# A nanobody against RsfS, one trial at a time

The starting design is a 118-residue nanobody that sets all three CDR loops, and some framework, against a largely hydrophobic surface of the ribosomal silencing factor RsfS from an unclassified Candidatus Omnitrophota bacterium.

Target: MAAKKKVTLGKTITGKEKALKILSFALGKKAQDPIIIDIRSLSHFCDYFILCSGTSQRHARAIYEEVIKSSKKNKIGIHHCENDSSSSWLLVDYYDIIMHIFTEESREFYGIERLWREAKRIRIPKKVLGNTEFNS

Starting design: QVQLVETGGGLVQPGGSLKLSCAASGSVDRILLMGWYRQAPGKQRELVATMAFNGGTDSEDSVKGRFTISRDNAKNTVYLQMNSLKPEDTAVYYCNAVQIFGGVKDYWGQGTQVTVSS

Predicted starting complex, target first:
């Protein structure tokens, strides 16, 4: 059996590009305070965390639902996405990327991004943030 | 399901030390973090110290330099070494574990009392 190298070319997104695309779905529902953390050098758990916030449990749930819907439309495979209890911390697992959608209160309470403060952050381009800001 | 077993609380004089232990058992795959929170009477539950699966830590500023979180991966156990204890550290200390299992599952121990008093 031949080793699987790279069977995807040009049209399949991976890595940072995939994380940015997934984040753009959440931003389409006005997700707040987005960050992307590169954890590849720290663990084999996954490659990237995406963190963002909703302004309420209802808003966090709306972001979660939009991310799932848009991922399916864009043929980005989801491994698992069940919400176990409340809408204060929702998770979408893509194997290589884990998206975390918090309320602001739960984000501060659990301190996930502080736990990985030493990890590299991925720059989020202005166009992904949905701003029509001036360039140059 | 994850079960948390806490030990190590008690009564201690100011300046003293205690070591808390929290062991996770059961279905312990994909625990993202474990750690300790505390709640003093009339106060909100607050972070004390947590440790992520990769060894990254977080702690409240008022305990930095005095409290140290550590772990034993073989036992799925985290420890809180508490030194130079002050009356303001008096609280119920709760073990927390967060598991990623298709979603977020948040487990709490029943808490252990730490009382710092002369």
């Amino acid at each position: 059996m031949a080793a699987k190298k790279k069977v995807t070319l040009g049209k399949t997104i991976t890595g940072k590009e995939k994380a940015l695309k997934i984040l753009s779905f959440a931003l389409g529902k006005k997700a707040q305070d987005p960050i992307i953390i590169d954890i590849r050098s720290l663990s084999h758990f996954c490659d990237y965390f995406i963190l963002c916030s909703g302004t309420s449990q209802r808003h966090a749930r709306a972001i979660y639902e939009e991310v799932i819907k848009s991922s399916k439309k864009n043929k980005i495979g989801i491994h698992h996405c069940e919400n176990d209890s409340s809408s204060s911390w929702l998770l979408v697992d893509y194997y290589d990327i884990i998206m975390h959608i918090f309320t602001e209160e739960s984000r501060e309470f659990y301190g996930i991004e502080r736990l990985w403060r030493e990890a590299k952050r991925i720059r989020i381009p202005k166009k992904v943030l949905g701003n029509t800001e001036f360039n140059s | 399901q994850v079960q948390l077993v806490e030990t190590g609380g008690g009564l201690v004089q100011p300046g003293g030390s205690l070591k808390l232990s929290c062991a996770a058992s059961g279905s312990v795959d994909r625990i993202l973090l474990m750690g300790w929170y505390r709640q003093a009477p009339g106060k909100q539950r607050e972070l004390v110290a947590t440790m992520a699966f990769n060894g990254g830590t977080d702690s409240e500023d008022s305990v930095k330099g005095r409290f140290t979180i550590s772990r034993d991966n073989a036992k799925n156990t985290v420890y809180l070494q508490m030194n130079s204890l002050k009356p303001e550290d008096t609280a119920v200390y709760y073990c927390n574990a967060v598991q990623i299992f298709g979603g977020v599952k948040d487990y709490w121990g029943q808490g252990t009392q730490v009382t710092v008093s002369s």

CDR1 lies against target F45, F49 and W89, CDR2 around L115 and W116, and CDR3 across W89, L91 and Y110. Numbering is sequential along each chain, without an antibody scheme. Every structure and effect on binding here is computed, not measured. Each trial mutates the template, meaning the best design so far.

1. Q: Binder R30 touches target F45 and forms a salt bridge with D93, while binder V98 rests on target W89 and Y110. Do R to Q at position 30 and V to Y at position 98 raise predicted binding? A: They don't; they lower it sharply, and the template stays. No reliable pose emerges. The lost charge or the bulky tyrosine could be responsible.

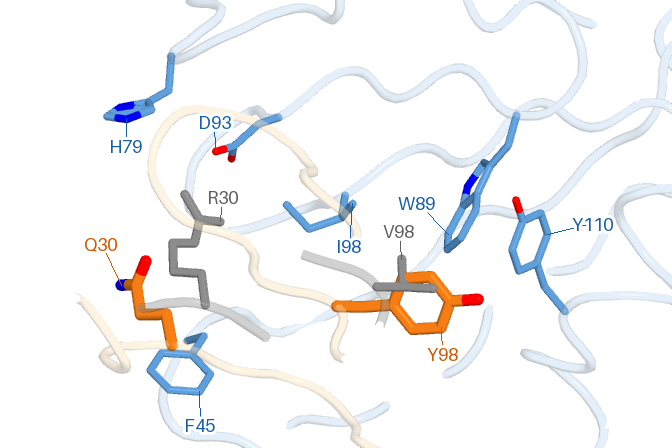
R to Q at position 30 and V to Y at position 98, with old side chains gray, new ones orange, and target residues, including F45, W89, D93 and Y110, blue. Dashes in these pictures mark polar contacts in a single prediction; the text follows the consensus of the predictions, so the two can differ.

2. Q: Binder F53 lies against target S43, F45 and W116, while binder F101 has no steady contact. Do F to W at position 53 and F to L at position 101 sacrifice predicted binding strength? A: No, it is roughly preserved, and the template is unchanged. The tryptophan keeps target F45 and W116 and trades S43 for H44, while the leucine only grazes E82. Another aromatic ring apparently does the same job.

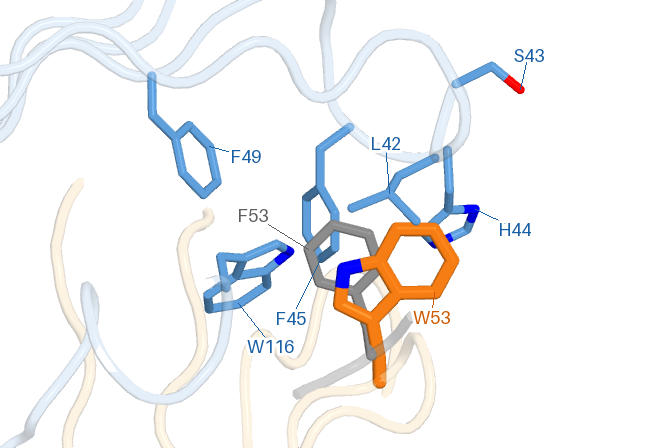
F to W at position 53, with target S43, H44, F45 and W116.

3. Q: Binder A52 sits against target L115 and W116. Is A to W at position 52 expected to increase affinity? A: No; a large decrease is expected, and the mutation is dropped. The binder cannot be placed with confidence, probably because an indole ring does not fit where a methyl group sat.

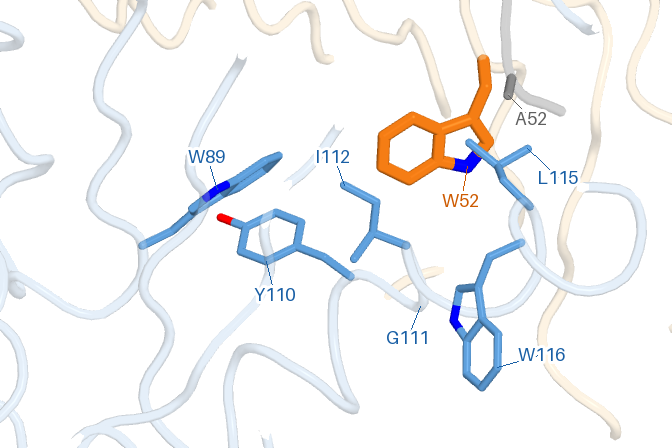
A to W at position 52, with target I112, L115 and W116.

4. Q: Binder D58 touches target L115 and forms salt bridges with R114 and R117, while binder N96 brushes target Y110. Does predicted binding survive D to S at position 58 and N to Y at position 96 intact? A: No, it weakens, so neither is kept. The serine retains only L115. The tyrosine settles against target Y110, but binder V98 and D106 lose their packing there. Both the missing salt bridges and this displacement may contribute.

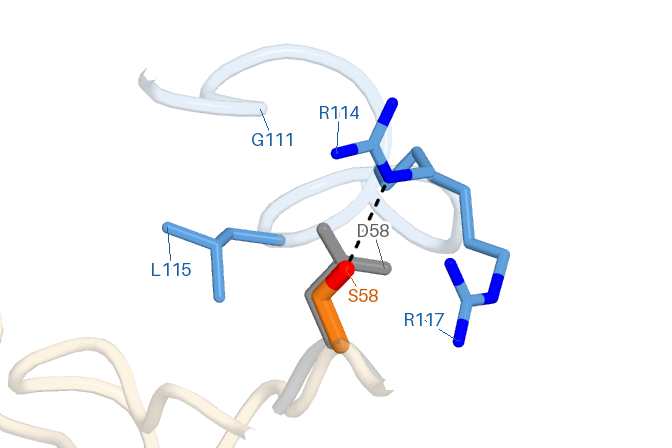
D to S at position 58, with target R114, L115 and R117.

5. Q: Binder L32 nestles among target F49, W89 and W116, while binder N54 touches target L42 and hydrogen-bonds to W116. With L to P at position 32 and N to S at position 54, would you predict a stronger or weaker binder? A: Much weaker, in the prediction, and the template stands. There is no dependable pose to inspect, but proline could distort CDR1 and give up the leucine's fit among aromatic rings.

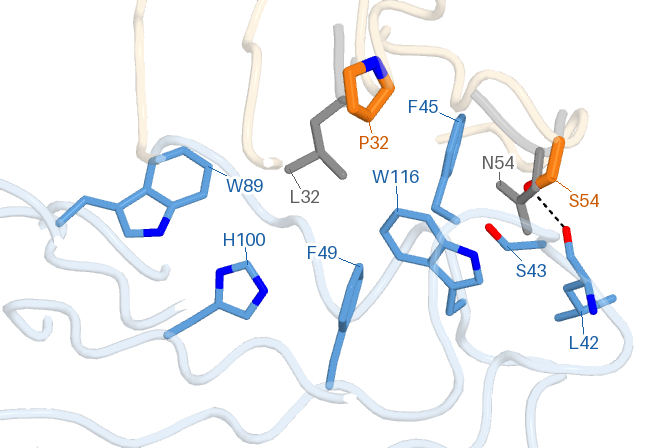
L to P at position 32 and N to S at position 54, with target L42, F49, W89 and W116.

6. Q: Binder R30 meets target F45 and D93, and binder A52 meets target L115 and W116. What do R to N at position 30 and A to F at position 52 do to the modelled interaction? A: They loosen it greatly and are discarded. The pose is uncertain. Trial 3 suggests crowding at position 52, though losing the arginine may also matter.

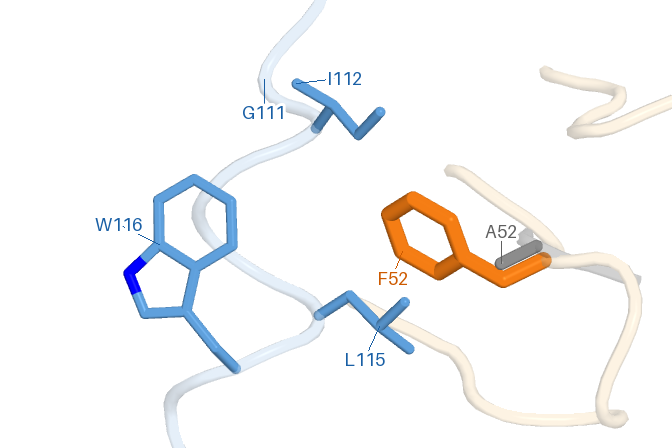
A to F at position 52, with target I112, L115 and W116.

7. Q: Binder N96 just reaches target Y110. Does N to Q at position 96 raise predicted binding? A: It doesn't; binding is about flat, and the template stays. The longer amide skims target F109 and Y110, apparently too lightly to matter.

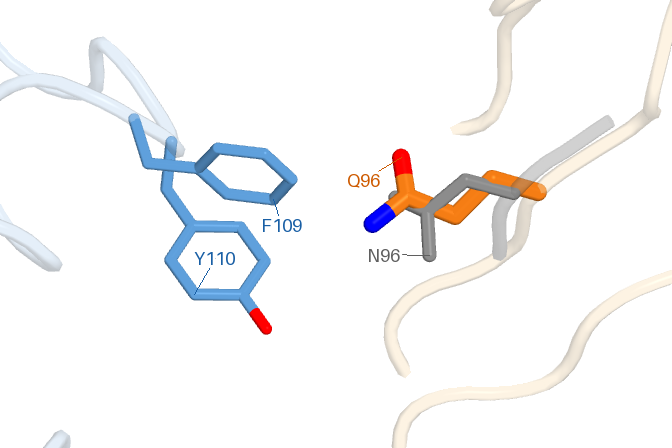
N to Q at position 96, with target F109 and Y110.

8. Q: Binder A52 rests on target L115 and W116, while binder D106 touches and hydrogen-bonds to target Y110. Do A to G at position 52 and D to H at position 106 sacrifice binding strength? A: No, predicted strength improves, and this becomes the template. The glycine makes only light contact, and the histidine lies against target W89 and Y110. Binder I100 gains target I98, although binder Y37 loses its hydrogen bond to the target F109 backbone and binder V98 leaves Y110. Extra room at position 52 or ring packing at 106 could explain the gain.

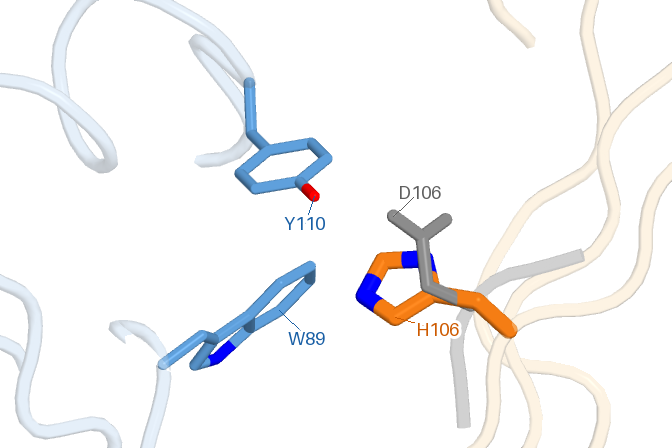
D to H at position 106, with target W89 and Y110.

9. Q: Binder L33 lies against target I112 and L115, while binder G52 grazes target L115 and W116. Are L to G at position 33 and G to A at position 52 expected to increase affinity? A: No; a decrease is expected, and neither is kept. Position 33 loses steady contact, the alanine regains its earlier packing, and binder F53 leaves target S43. Removing the leucine's hydrophobic cover is a plausible cost, but the restored methyl group may share the blame.

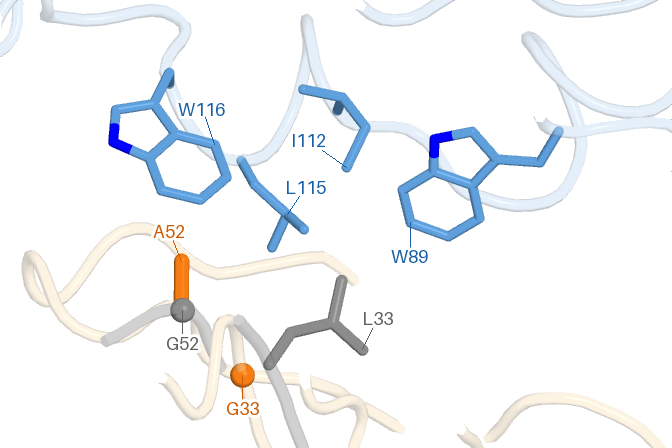
L to G at position 33 and G to A at position 52, with target I112, L115 and W116.

10. Q: Binder R30 pairs with target D93, and binder I100 touches target F45, L91 and I98. Does predicted binding survive R to Y at position 30 and I to L at position 100? A: Yes, essentially intact, and the template is unchanged. The tyrosine rests on target F45, the leucine keeps F45 and L91, and binder N54 loses its hydrogen bond to target W116. The salt bridge seems replaceable, perhaps because aromatic packing compensates.

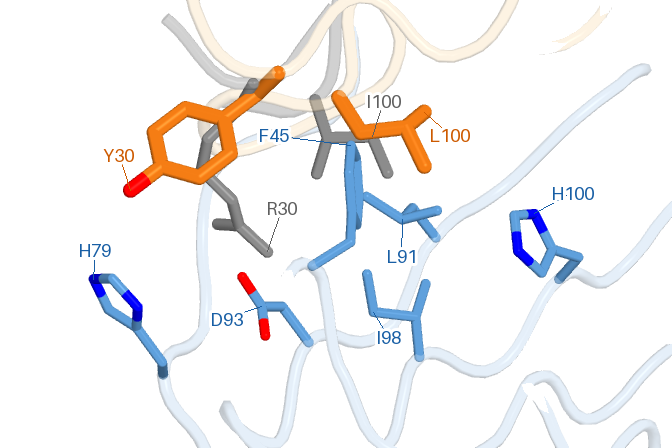
R to Y at position 30 and I to L at position 100, with target F45, L91, D93 and I98.

11. Q: Binder G52 skims target L115 and W116, while binder F53 now contacts target I39, S43, F45, F49 and W116. With G to D at position 52 and F to L at position 53, would you predict a stronger or weaker binder? A: A far weaker one is predicted, so both are dropped. The aspartate makes little contact, and the leucine keeps only S43 and F45. Hydrogen bonds to target W116 and R117 vanish, while others form to L42 and N83. A charge beside hydrophobic residues and the missing ring are both likely costs.

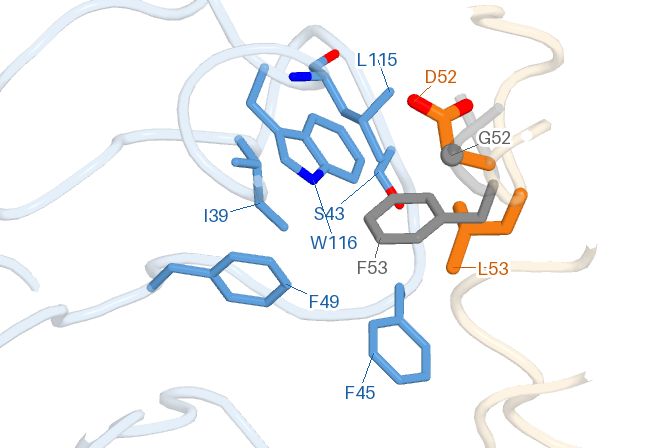
G to D at position 52 and F to L at position 53, with target F45, F49, L115 and W116.

12. Q: Binder I31 and T50 lightly touch target F45 and L115, respectively. What do I to Q at position 31 and T to I at position 50 do to the modelled interaction? A: They loosen it greatly, and the template stands. The glutamine packs against target F45 and the isoleucine against I112 and L115, but the pose shifts. Binder R30 loses its salt bridge, and binder L32 leaves target F49 and W89. The new contacts seem to come at the expense of better ones.

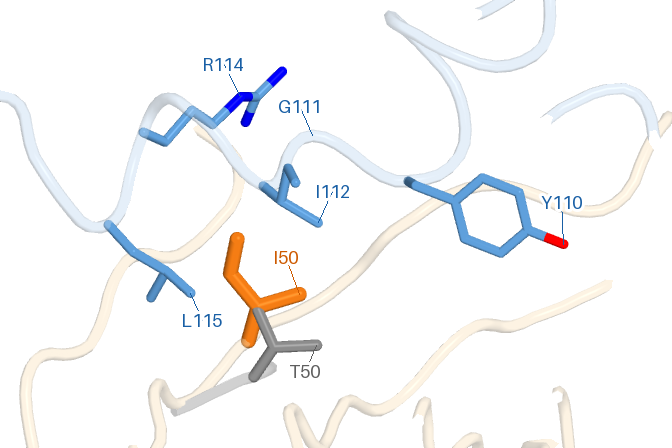
T to I at position 50, with target I112, R114 and L115.

13. Q: Binder L32 contacts target F45, F49, W89 and W116, while binder G52 brushes target L115 and W116. Do L to G at position 32 and G to D at position 52 raise predicted binding? A: They don't; they lower it steeply and are discarded. No trustworthy pose results. Glycine would leave the aromatic cluster unfilled, and aspartate again brings charge to a hydrophobic spot, but their effects cannot be separated.

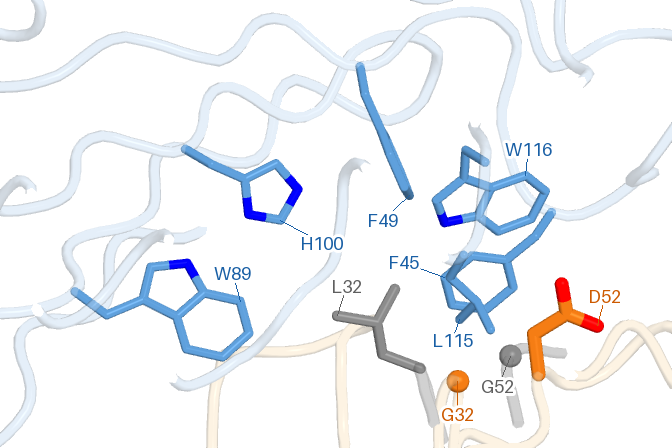
L to G at position 32 and G to D at position 52, with target F49, W89, L115 and W116.

14. Q: Binder V98 rests on target W89. Does V to I at position 98 sacrifice binding strength? A: No, predicted strength improves, and the mutation joins the template. The isoleucine reaches both target W89 and Y110, while binder H106 gives up W89. Binder L47 gains target F109, and binder G103 forms a backbone hydrogen bond with target E82. One extra carbon probably fills the space between the rings better.

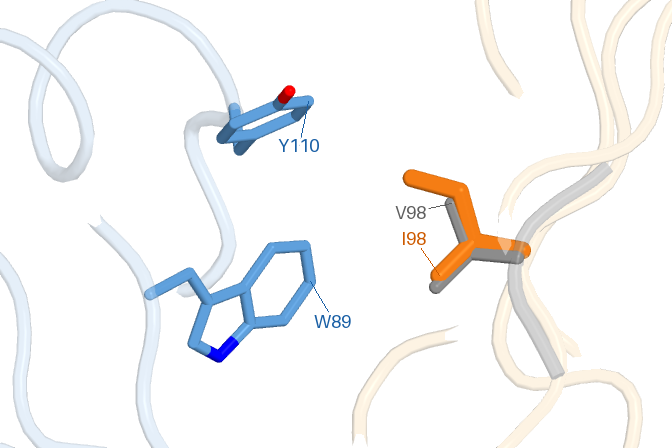
V to I at position 98, with target W89 and Y110.

15. Q: Binder N54 touches target L42 and W116 and hydrogen-bonds to W116 and the L115 backbone, while binder F101 has no steady partner. Are N to S at position 54 and F to R at position 101 expected to increase affinity? A: Yes, an increase is expected, and both enter the template. The serine keeps L42 and the W116 hydrogen bond, and the arginine makes no lasting contact. These contacts do not explain the gain. Serine's acceptance here does point to proline as the likelier problem in trial 5.

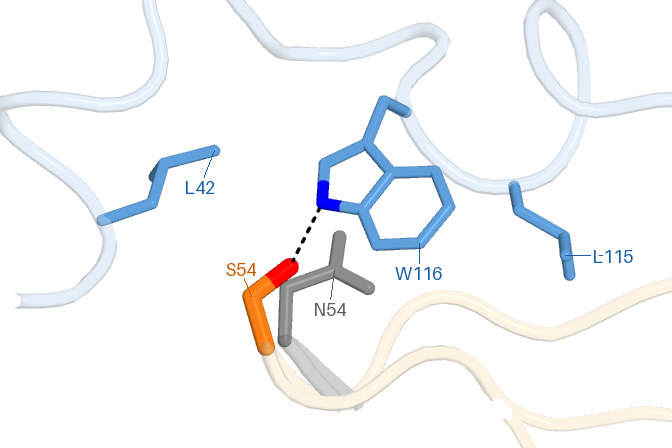
N to S at position 54, with target L42, L115 and W116.

16. Q: Binder G56 just reaches target L115. Does predicted binding survive G to Y at position 56 intact? A: No, it weakens, and glycine stays. The tyrosine lies against target E118, which does not explain the loss. The loop may need glycine's backbone freedom.

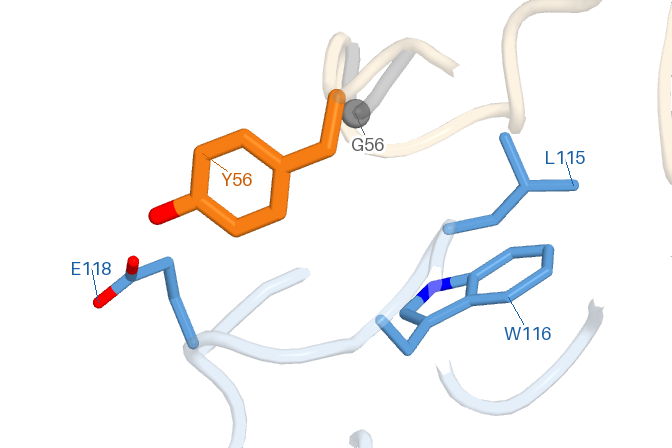
G to Y at position 56, with target L115, W116 and E118.

The best design is the template from trial 15, with a confidently modelled interface and far better predicted binding than the start. It carries A to G at position 52, N to S at 54, V to I at 98, F to R at 101 and D to H at 106.

Final design: QVQLVETGGGLVQPGGSLKLSCAASGSVDRILLMGWYRQAPGKQRELVATMGFSGGTDSEDSVKGRFTISRDNAKNTVYLQMNSLKPEDTAVYYCNAIQIRGGVKHYWGQGTQVTVSS

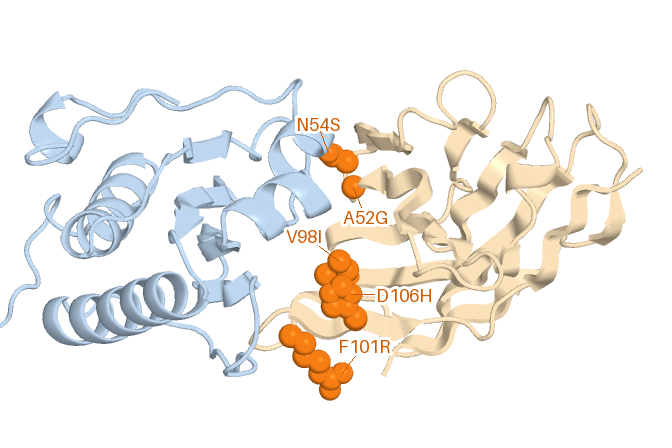
The final complex, with the target pale blue, the binder pale orange and side chains that differ from the start as orange spheres.

The predictions favor closely fitted hydrophobic side chains on this target. Binder L32 and an aromatic residue at 53 cover the cluster around target F45, F49 and W116, and binder L33 covers target L115. Isoleucine at binder position 98, the only gain traced to a single mutation, spans target W89 and Y110. Nearby, binder H106 meets target Y110, and isoleucine or leucine at binder position 100 meets target F45 and L91.

Among polar contacts, the favored designs keep a small hydrogen-bonding residue at binder position 54 for target W116, and an acid at 58 for target R114. They keep glycine at binder positions 52 and 56. The predictions argue against large rings at either position and, less certainly because the mutations came in pairs, against an acid at 52, removing the leucines at 32 or 33, or adding contacts that pull the binder off the target's aromatic cluster.